Biochemist: The target is the PTS EIIA type-4 domain-containing protein from Faecalibaculum rodentium: MIRVVLTGHGTWASGAKAGLDMVAGERDCLQAVDFDGDTNSLTLRLKEVLDGTDPVFVFCDLAGGTPFQVAALTCRGRDNAWILAGASQPMLLEILPMLESGQDPADLMQTAMRAGHDGIRLLSLTGQK

The starting nanobody, numbered sequentially, is: QVQLQESGGGLVQPGGSLRLSCSASGSISSINILGWYRQALGKQRELVANILSGGQTIYIDSVKGRFTISRDNAKNMVYLQMNSLKPEDTAVYFCNARDLGVRRGSEPKDYWGQGTQVTVSS

This is the structural model for those sequences.
């Protein structure tokens, strides 16, 4: 079973999970780990959540942020972990129904990236009266 | 491109102190994760300490309170102050710099030093 972990600054991860649960229902494979500024606590929690032999997807709010760096540390040497930063709801909404499809996890993460890009829309109201 | 060179290893009595230094040939200011790892004879390389780009530090339990990692970006140096040394700390210590490829146009890259021997004799 592919596991999905959200981690980010403040309540970004728990807020993202709450939004996903509202839109798409709760899933046991989806966990959130918030970073409140205590790096040691984050490290321990991520080690606990990421422990095991199952494939894992880690979605982070910001590339290079502390949650991203700790996730990279925790997953060092693991050939079945993928870490994506700049995460968005469209990414997760696209791939969560596909986790048991039997598709290659690397292909699922490419699908998530594409869904993220496709989900960025700008409605211009310039000149409308 | 970063080349790392460790120094400061040696023979020390139990309870003694050593300060390891790691000199980088290039800037470390953009490196996401700097660290010290160690490998005892017949064992796999293990983490000792990391320092993140924001200055946060992470230690394995067996060295907490005894070892301190630090970085000096201006001098391109990484340090490991080792106090209250024990025979179990005997190992080759390696400096590690890990670029996670965060900057646009960069790729993830892992840099290792050659190692410095620390021997705690009793």
């Amino acid at each position: 079973m592919i596991r999905v972990v959200l981690t980010g600054h403040g309540t970004w991860a728990s807020g993202a999970k709450a939004g996903l649960d509202m839109v798409a229902g709760e899933r046991d494979c989806l966990q959130a780990v918030d970073f409140d500024g205590d790096t040691n606590s984050l490290t321990l929690r991520l080690k606990e959540v990421l422990d095991g032999t199952d494939p894992v997807f880690v979605f982070c709010d910001l590339a290079g942020g502390t949650p991203f760096q700790v996730a990279a540390l925790t997953c060092r040497g693991r050939d079945n972990a993928w870490i994506l930063a700049g995460a968005s709801q469209p990414m997760l909404l696209e791939i969560l129904p596909m986790l048991e499809s039997g598709q290659d996890p690397a292909d699922l993460m490419q699908t998530a990236m594409r869904a993220g890009h496709d989900g960025i829309r700008l409605l211009s109201l310039t000149g409308q009266k | 491109q970063v080349q790392l060179q460790e120094s400061g290893g040696g023979l020390v009595q139990p309870g003694g102190s050593l300060r390891l230094s790691c000199s980088a040939s290039g800037s470390i200011s953009s490196i996401n994760i700097l660290g010290w790892y160690r490998q005892a004879l017949g064992k796999q390389r293990e983490l000792v300490a990391n320092i993140l780009s924001g200055g946060q530090t992470i230690y394995i339990d067996s060295v907490k309170g005894r070892f301190t990692i630090s970085r000096d970006n201006a001098k391109n140096m990484v340090y490991l102050q080792m106090n209250s040394l024990k025979p179990e700390d005997t190992a080759v210590y390696f400096c590690n710099a890990r670029d996670l490829g965060v900057r646009r146009g960069s790729e993830p890259k892992d840099y290792w030093g050659q190692g410095t021997q620390v021997t705690v004799s009793s």

Structural biologist: All structures and binding effects here are inferred by computation, not measured.

Biochemist: What happens with L52I and R98H in the nanobody?

Structural biologist: Leu52 in CDR2 rests against target Gln69, while Arg98 in CDR3 hydrogen-bonds to the target's Ala72 backbone and lies against its like-charged Arg76. Computed binding goes down sharply. Ile52 adds contact with target Thr66 and His98 hydrogen-bonds to Arg76, so the contacts leave the drop unexplained.

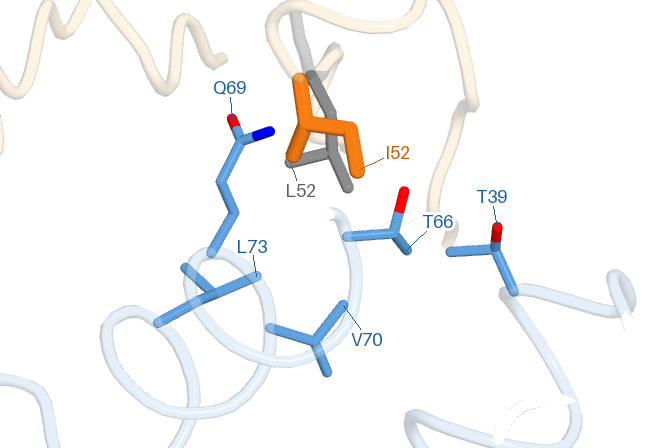
L52I near target Thr66 and Gln69, with the old side chain gray, the new one orange and target residues blue. In every panel, a dashed line is a polar contact in that particular model; a bond that most other predictions lack is treated as absent in the text.

Biochemist: And I33Y with S53D?

Structural biologist: Ile33 in CDR1 touches target Gln69 and Leu73; Ser53 hydrogen-bonds to Gln69 through both backbone and side chain. The variant is predicted to bind far more weakly. It has no reliable placement, perhaps because bulk or charge disrupts the fit around Gln69.

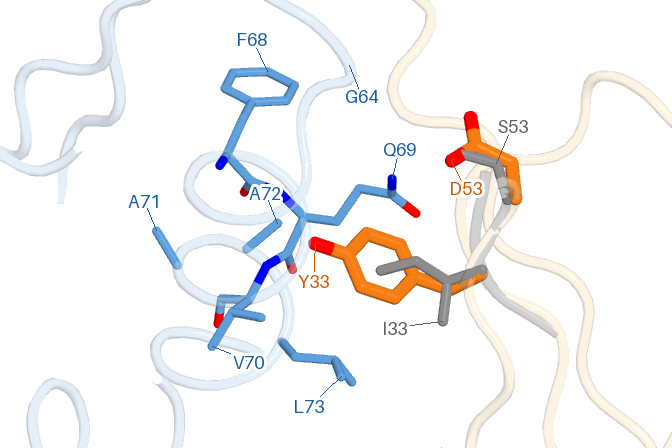
I33Y and S53D overlaid on the earlier pose, near target Gln69 and Leu73.

Biochemist: What about Q56D and R98F?

Structural biologist: Gln56 touches target Thr39 and hydrogen-bonds to Thr66; Arg98 adjoins target Arg76. The pair is predicted to be helpful, giving a new working design. Asp56 hydrogen-bonds to both threonines, and Phe98 lies against target Leu73 and Arg76. Exchanging charge repulsion for aromatic packing plausibly helps, though either replacement could be responsible.

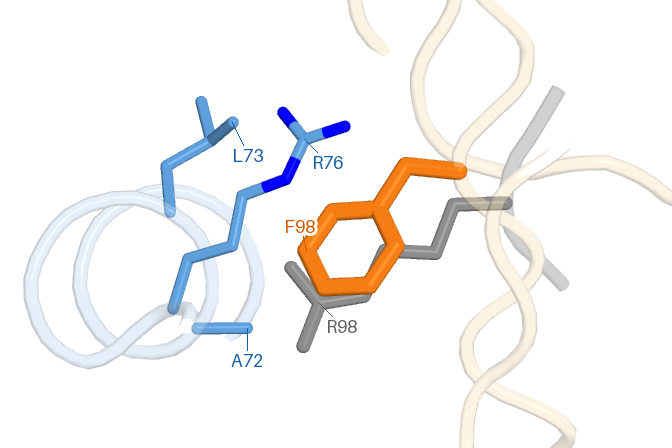
R98F near target Leu73 and Arg76.

Biochemist: How do D56G and Y59P fare?

Structural biologist: Asp56 holds those two threonines, while Tyr59 grazes target Asn40. The pair is predicted to be harmless but offers no gain, and is not kept. Gly56 only brushes target Thr39, suggesting that the aspartate's hydrogen bonds are dispensable.

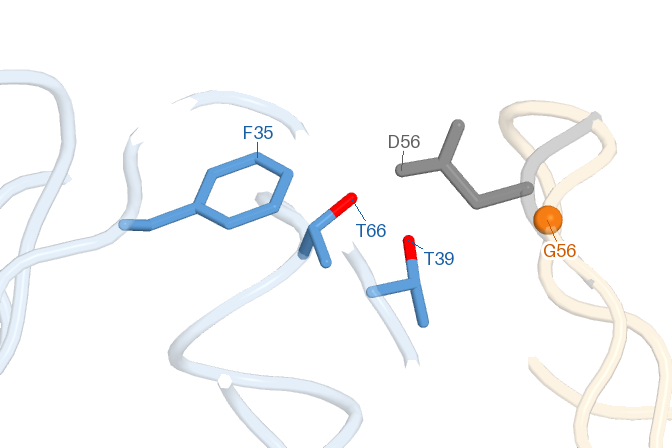
D56G near target Thr39 and Thr66.

Biochemist: And L52K with F98Y?

Structural biologist: Leu52 meets target Gln69, and Phe98 meets target Leu73 and Arg76. This is predicted to impair binding severely. No dependable binding geometry emerges; burying a charged lysine may be the problem.

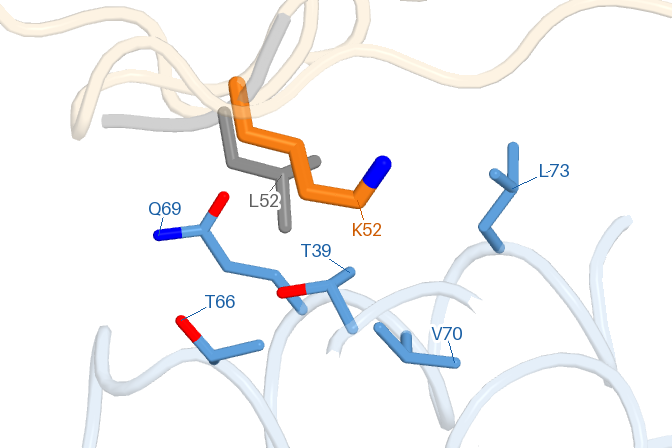
L52K near target Gln69 and Val70.

Biochemist: What of I28L, S30N, F98Y and E107R?

Structural biologist: Only Phe98 steadily touches the target, at Leu73 and Arg76. Computed binding goes up, and all four enter the working design. Tyr98 lies against Arg76, binder Leu52 reaches target Thr66, and binder Tyr59 makes a backbone hydrogen bond to target Asn40. No single replacement can be credited, but tyrosine's acceptance here points to Lys52 as the previous variant's problem.

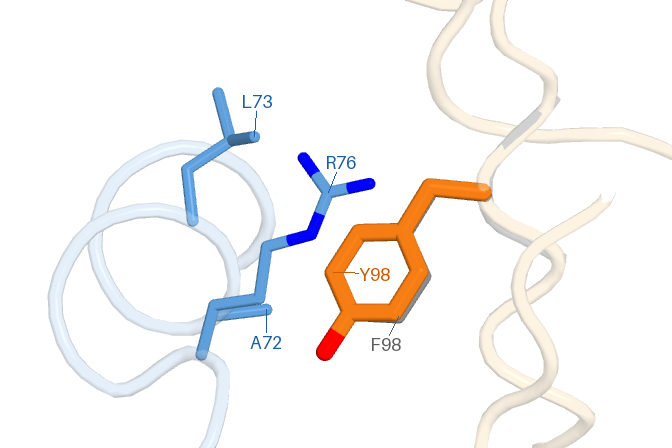
F98Y near target Leu73 and Arg76.

Biochemist: What do I33Q and L52P do?

Structural biologist: Ile33 and Leu52 together cover target Thr66, Gln69 and Leu73. The replacements are predicted to be very harmful. The pose becomes uncertain; glutamine probably sacrifices hydrophobic packing, and proline may distort CDR2.

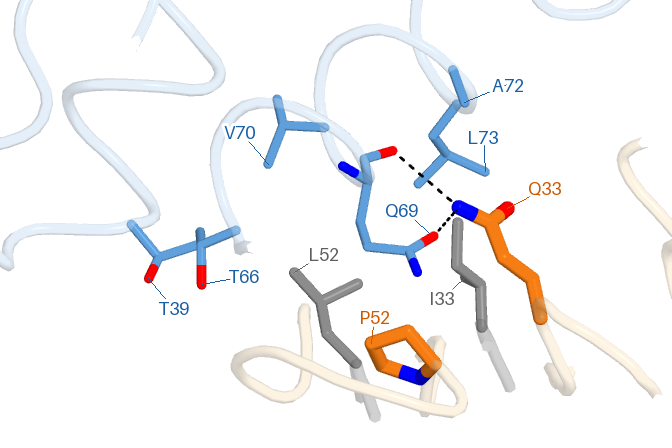
I33Q and L52P near target Gln69 and Leu73.

Biochemist: And Y98A with D110N?

Structural biologist: Both old residues engage target Arg76, Tyr98 by packing and Asp110 by a salt bridge. Computed binding goes down steeply. Ala98 makes no lasting contact, and Asn110 offers only a hydrogen bond. The arginine seems to prefer a ring and a negative charge, though their contributions are not separated.

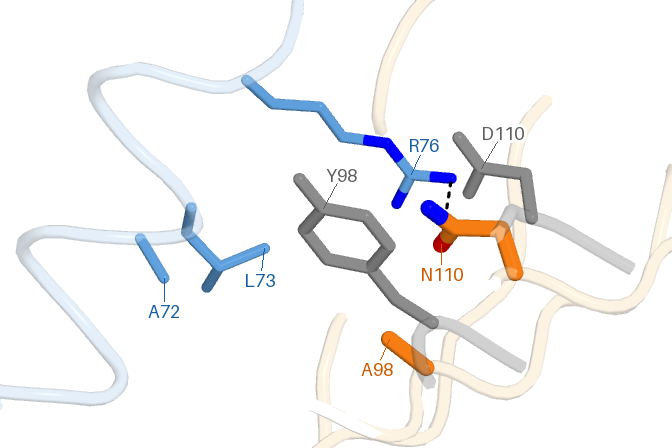
Y98A and D110N near target Arg76.

Biochemist: How about L52Q and I58N?

Structural biologist: Leu52 contacts target Thr66 and Gln69, and Ile58 sits against target Thr39. The variant is predicted to bind much more weakly. It cannot be placed with confidence, possibly because two amides replace the hydrophobic surface that seats CDR2.

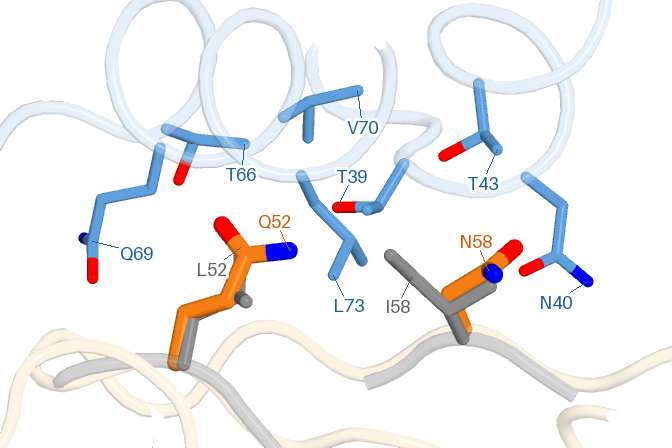
L52Q and I58N near target Thr39, Thr66 and Gln69.

Biochemist: And L52F with N96L?

Structural biologist: Leu52 has those same partners, while Asn96 in CDR3 hydrogen-bonds to target Arg76. The pair is predicted to impair binding. Phe52 spreads across target Thr39, Gln69, Val70 and Leu73, but Leu96 disengages, and binder Tyr37 and Asp56 lose hydrogen bonds to Arg76 and Thr39, respectively. Broader packing apparently fails to repay the polar losses.

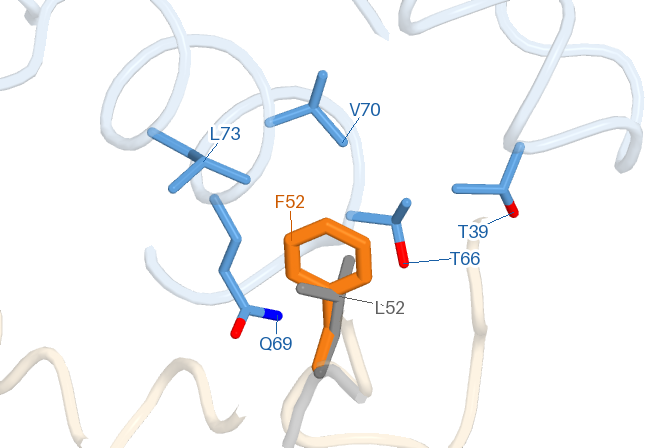
L52F near target Thr39, Gln69, Val70 and Leu73.

Biochemist: What follows from S53G and L100D?

Structural biologist: Ser53 bonds twice to target Gln69, and Leu100 in CDR3 nestles against target Phe68 and Ala72. Computed binding goes down. Gly53 retains only the backbone bond, and Asp100 hardly reaches Phe68. Both losing the hydroxyl and putting charge beside a nonpolar patch could contribute.

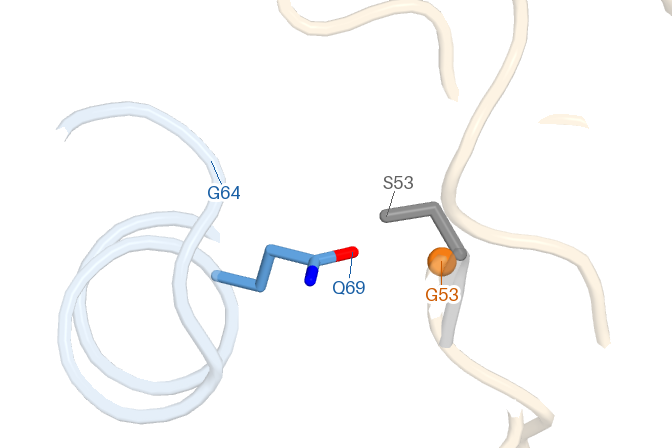
S53G near target Gly64 and Gln69.

Biochemist: What about I33F, S53T, G54A and N96L?

Structural biologist: Ile33, Ser53 and, marginally, Gly54 surround target Gln69, while Asn96 bonds to target Arg76. The set is predicted to be strongly harmful. No convincing pose results; three larger residues may crowd Gln69, and leucine cannot supply asparagine's hydrogen bond.

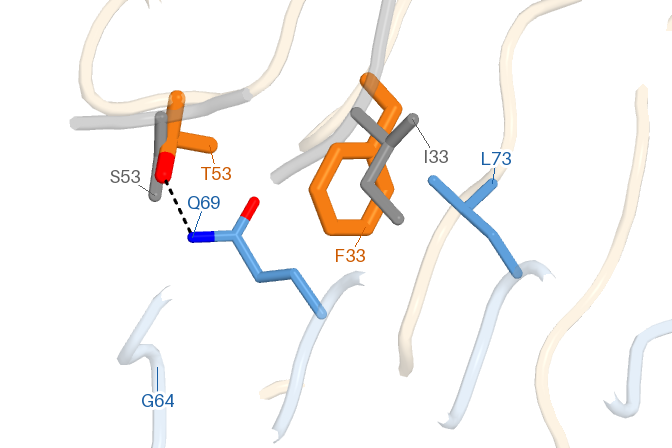
I33F and S53T near target Gln69 and Leu73.

Biochemist: And I33F, T57N, I58A and Y59Q?

Structural biologist: Ile33 touches target Gln69 and Leu73; Thr57, Ile58 and Tyr59 run past target Thr39 and Asn40, Thr57 only skimming them. Computed binding goes far down. The placement is unreliable, so crowding at 33 and lost packing at 58 are only possible explanations.

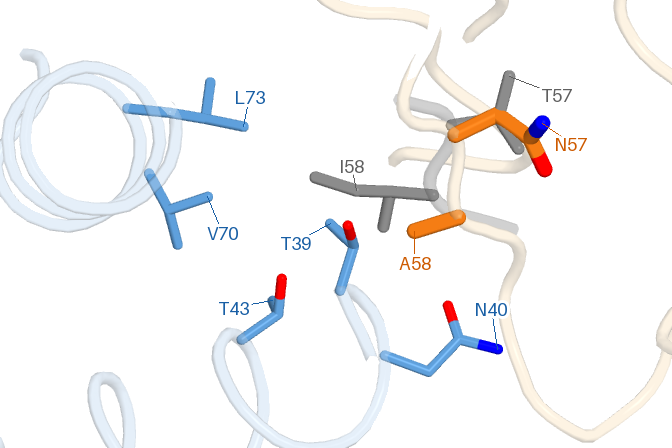
I58A and T57N near target Thr39 and Asn40.

Biochemist: How do I58H and N96Q compare?

Structural biologist: Ile58 rests on target Thr39, and Asn96 bonds to target Arg76. They give way to a variant predicted to bind far more weakly. His58 instead hydrogen-bonds to target Asn40 and touches Thr43, while Gln96 scarcely meets Arg76. The new contacts seem poor substitutes.

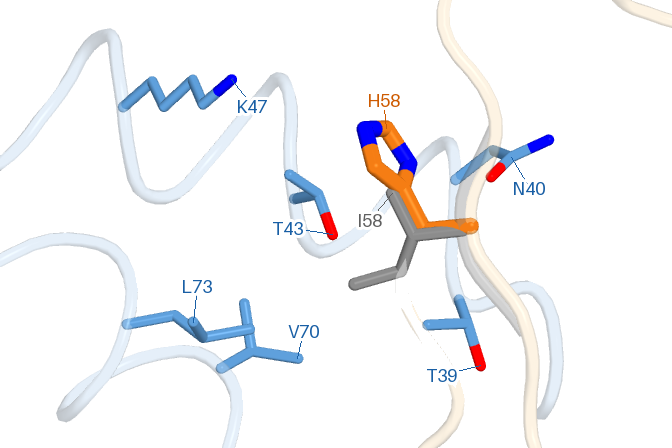
I58H near target Thr39, Asn40 and Thr43.

Biochemist: And D56E with R104G?

Structural biologist: Asp56 hydrogen-bonds to target Thr39 and Thr66; Arg104 in CDR3 has no stable target partner. The pair is predicted to improve binding and joins the working design. Glu56 keeps the Thr66 bond and Thr39 packing, and Gly104 makes no steady contact. Binder Ile31, Tyr98 and Leu100 gain contacts with target Gly64, Ala72 and Gln69, respectively, although others are lost. The loops may settle better, through either replacement.

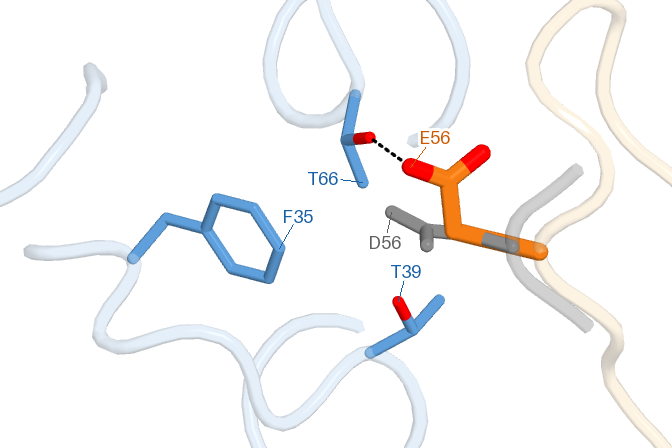
D56E near target Thr39 and Thr66.

Biochemist: What happens with E56Q and Y98R?

Structural biologist: Glu56 engages the two threonines, and Tyr98 covers target Ala72, Leu73 and Arg76. Restoring these starting residues is predicted to be very harmful. Gln56 keeps glutamate's contacts, whereas Arg98 again puts positive charge beside Arg76. Repulsion and the lost ring are the likelier causes, though the charge at 56 may matter too.

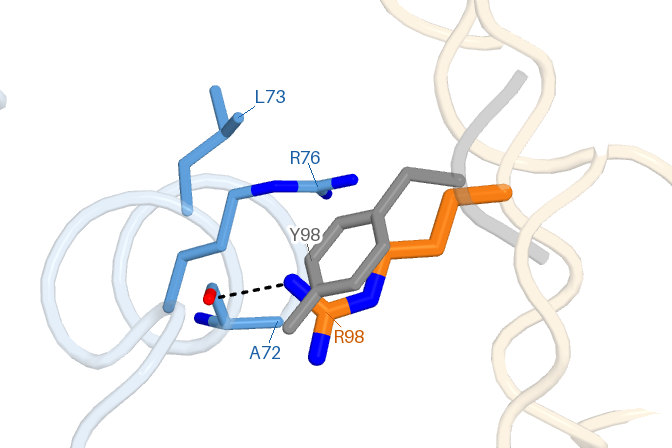
Y98R near target Ala72, Leu73 and Arg76.

Biochemist: And N32D, L52Q, S53I and T57A?

Structural biologist: Leu52 and Ser53 hold target Gln69, which Asn32 lightly touches; Thr57 grazes target Asn40. Computed binding goes down greatly. No trustworthy pose remains, plausibly because Gln69 loses both leucine packing and the serine hydroxyl.

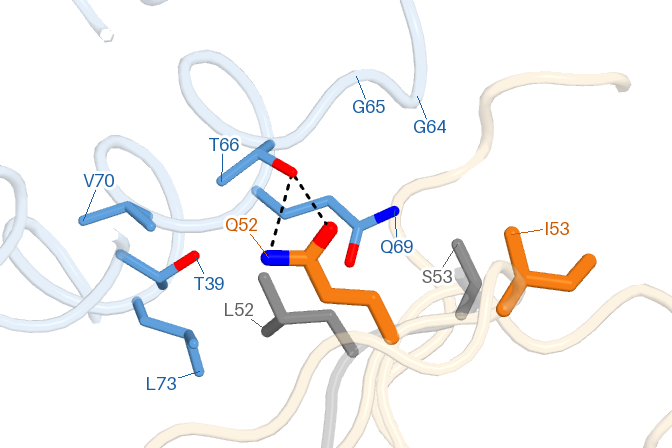
L52Q and S53I near target Thr66 and Gln69.

Biochemist: Which design comes out best?

Structural biologist: The working design carrying I28L, S30N, Q56E, R98Y, R104G and E107R, which has a confidently modelled interface and is predicted to bind far more tightly than the start: QVQLQESGGGLVQPGGSLRLSCSASGSLSNINILGWYRQALGKQRELVANILSGGETIYIDSVKGRFTISRDNAKNMVYLQMNSLKPEDTAVYFCNAYDLGVRGGSRPKDYWGQGTQVTVSS

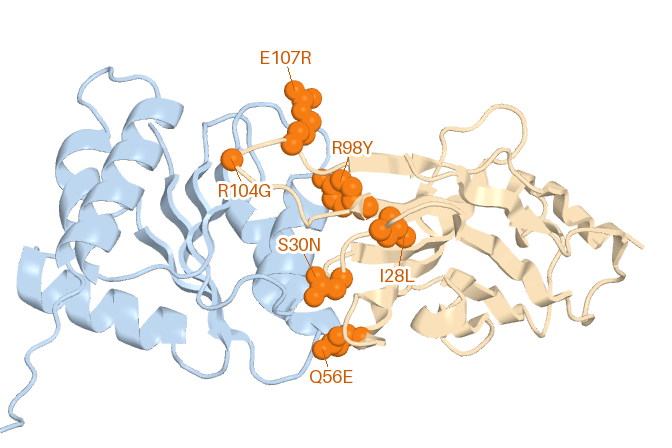
The final complex, with the target pale blue, the binder pale orange and side chains that differ from the start as orange spheres.

Biochemist: What does this target want from a binder?

Structural biologist: Around target Arg76, the predictions favor tyrosine or phenylalanine at binder position 98, a salt bridge from Asp110, and hydrogen bonds from Asn96 and Tyr37. Along the target helix bearing Phe68, Gln69, Ala72 and Leu73, they favor the binder's aliphatic Ile33, Leu52 and Leu100, with the small Ser53 hydrogen-bonding to Gln69. Near target Thr39, they favor binder Ile58 and an acidic residue at 56, although glycine is tolerated there.

They argue against arginine or alanine at 98, polar replacements for those aliphatic residues, and extra bulk at 33, 52 or 53. Since every variant combines replacements, these preferences for individual positions remain inferences.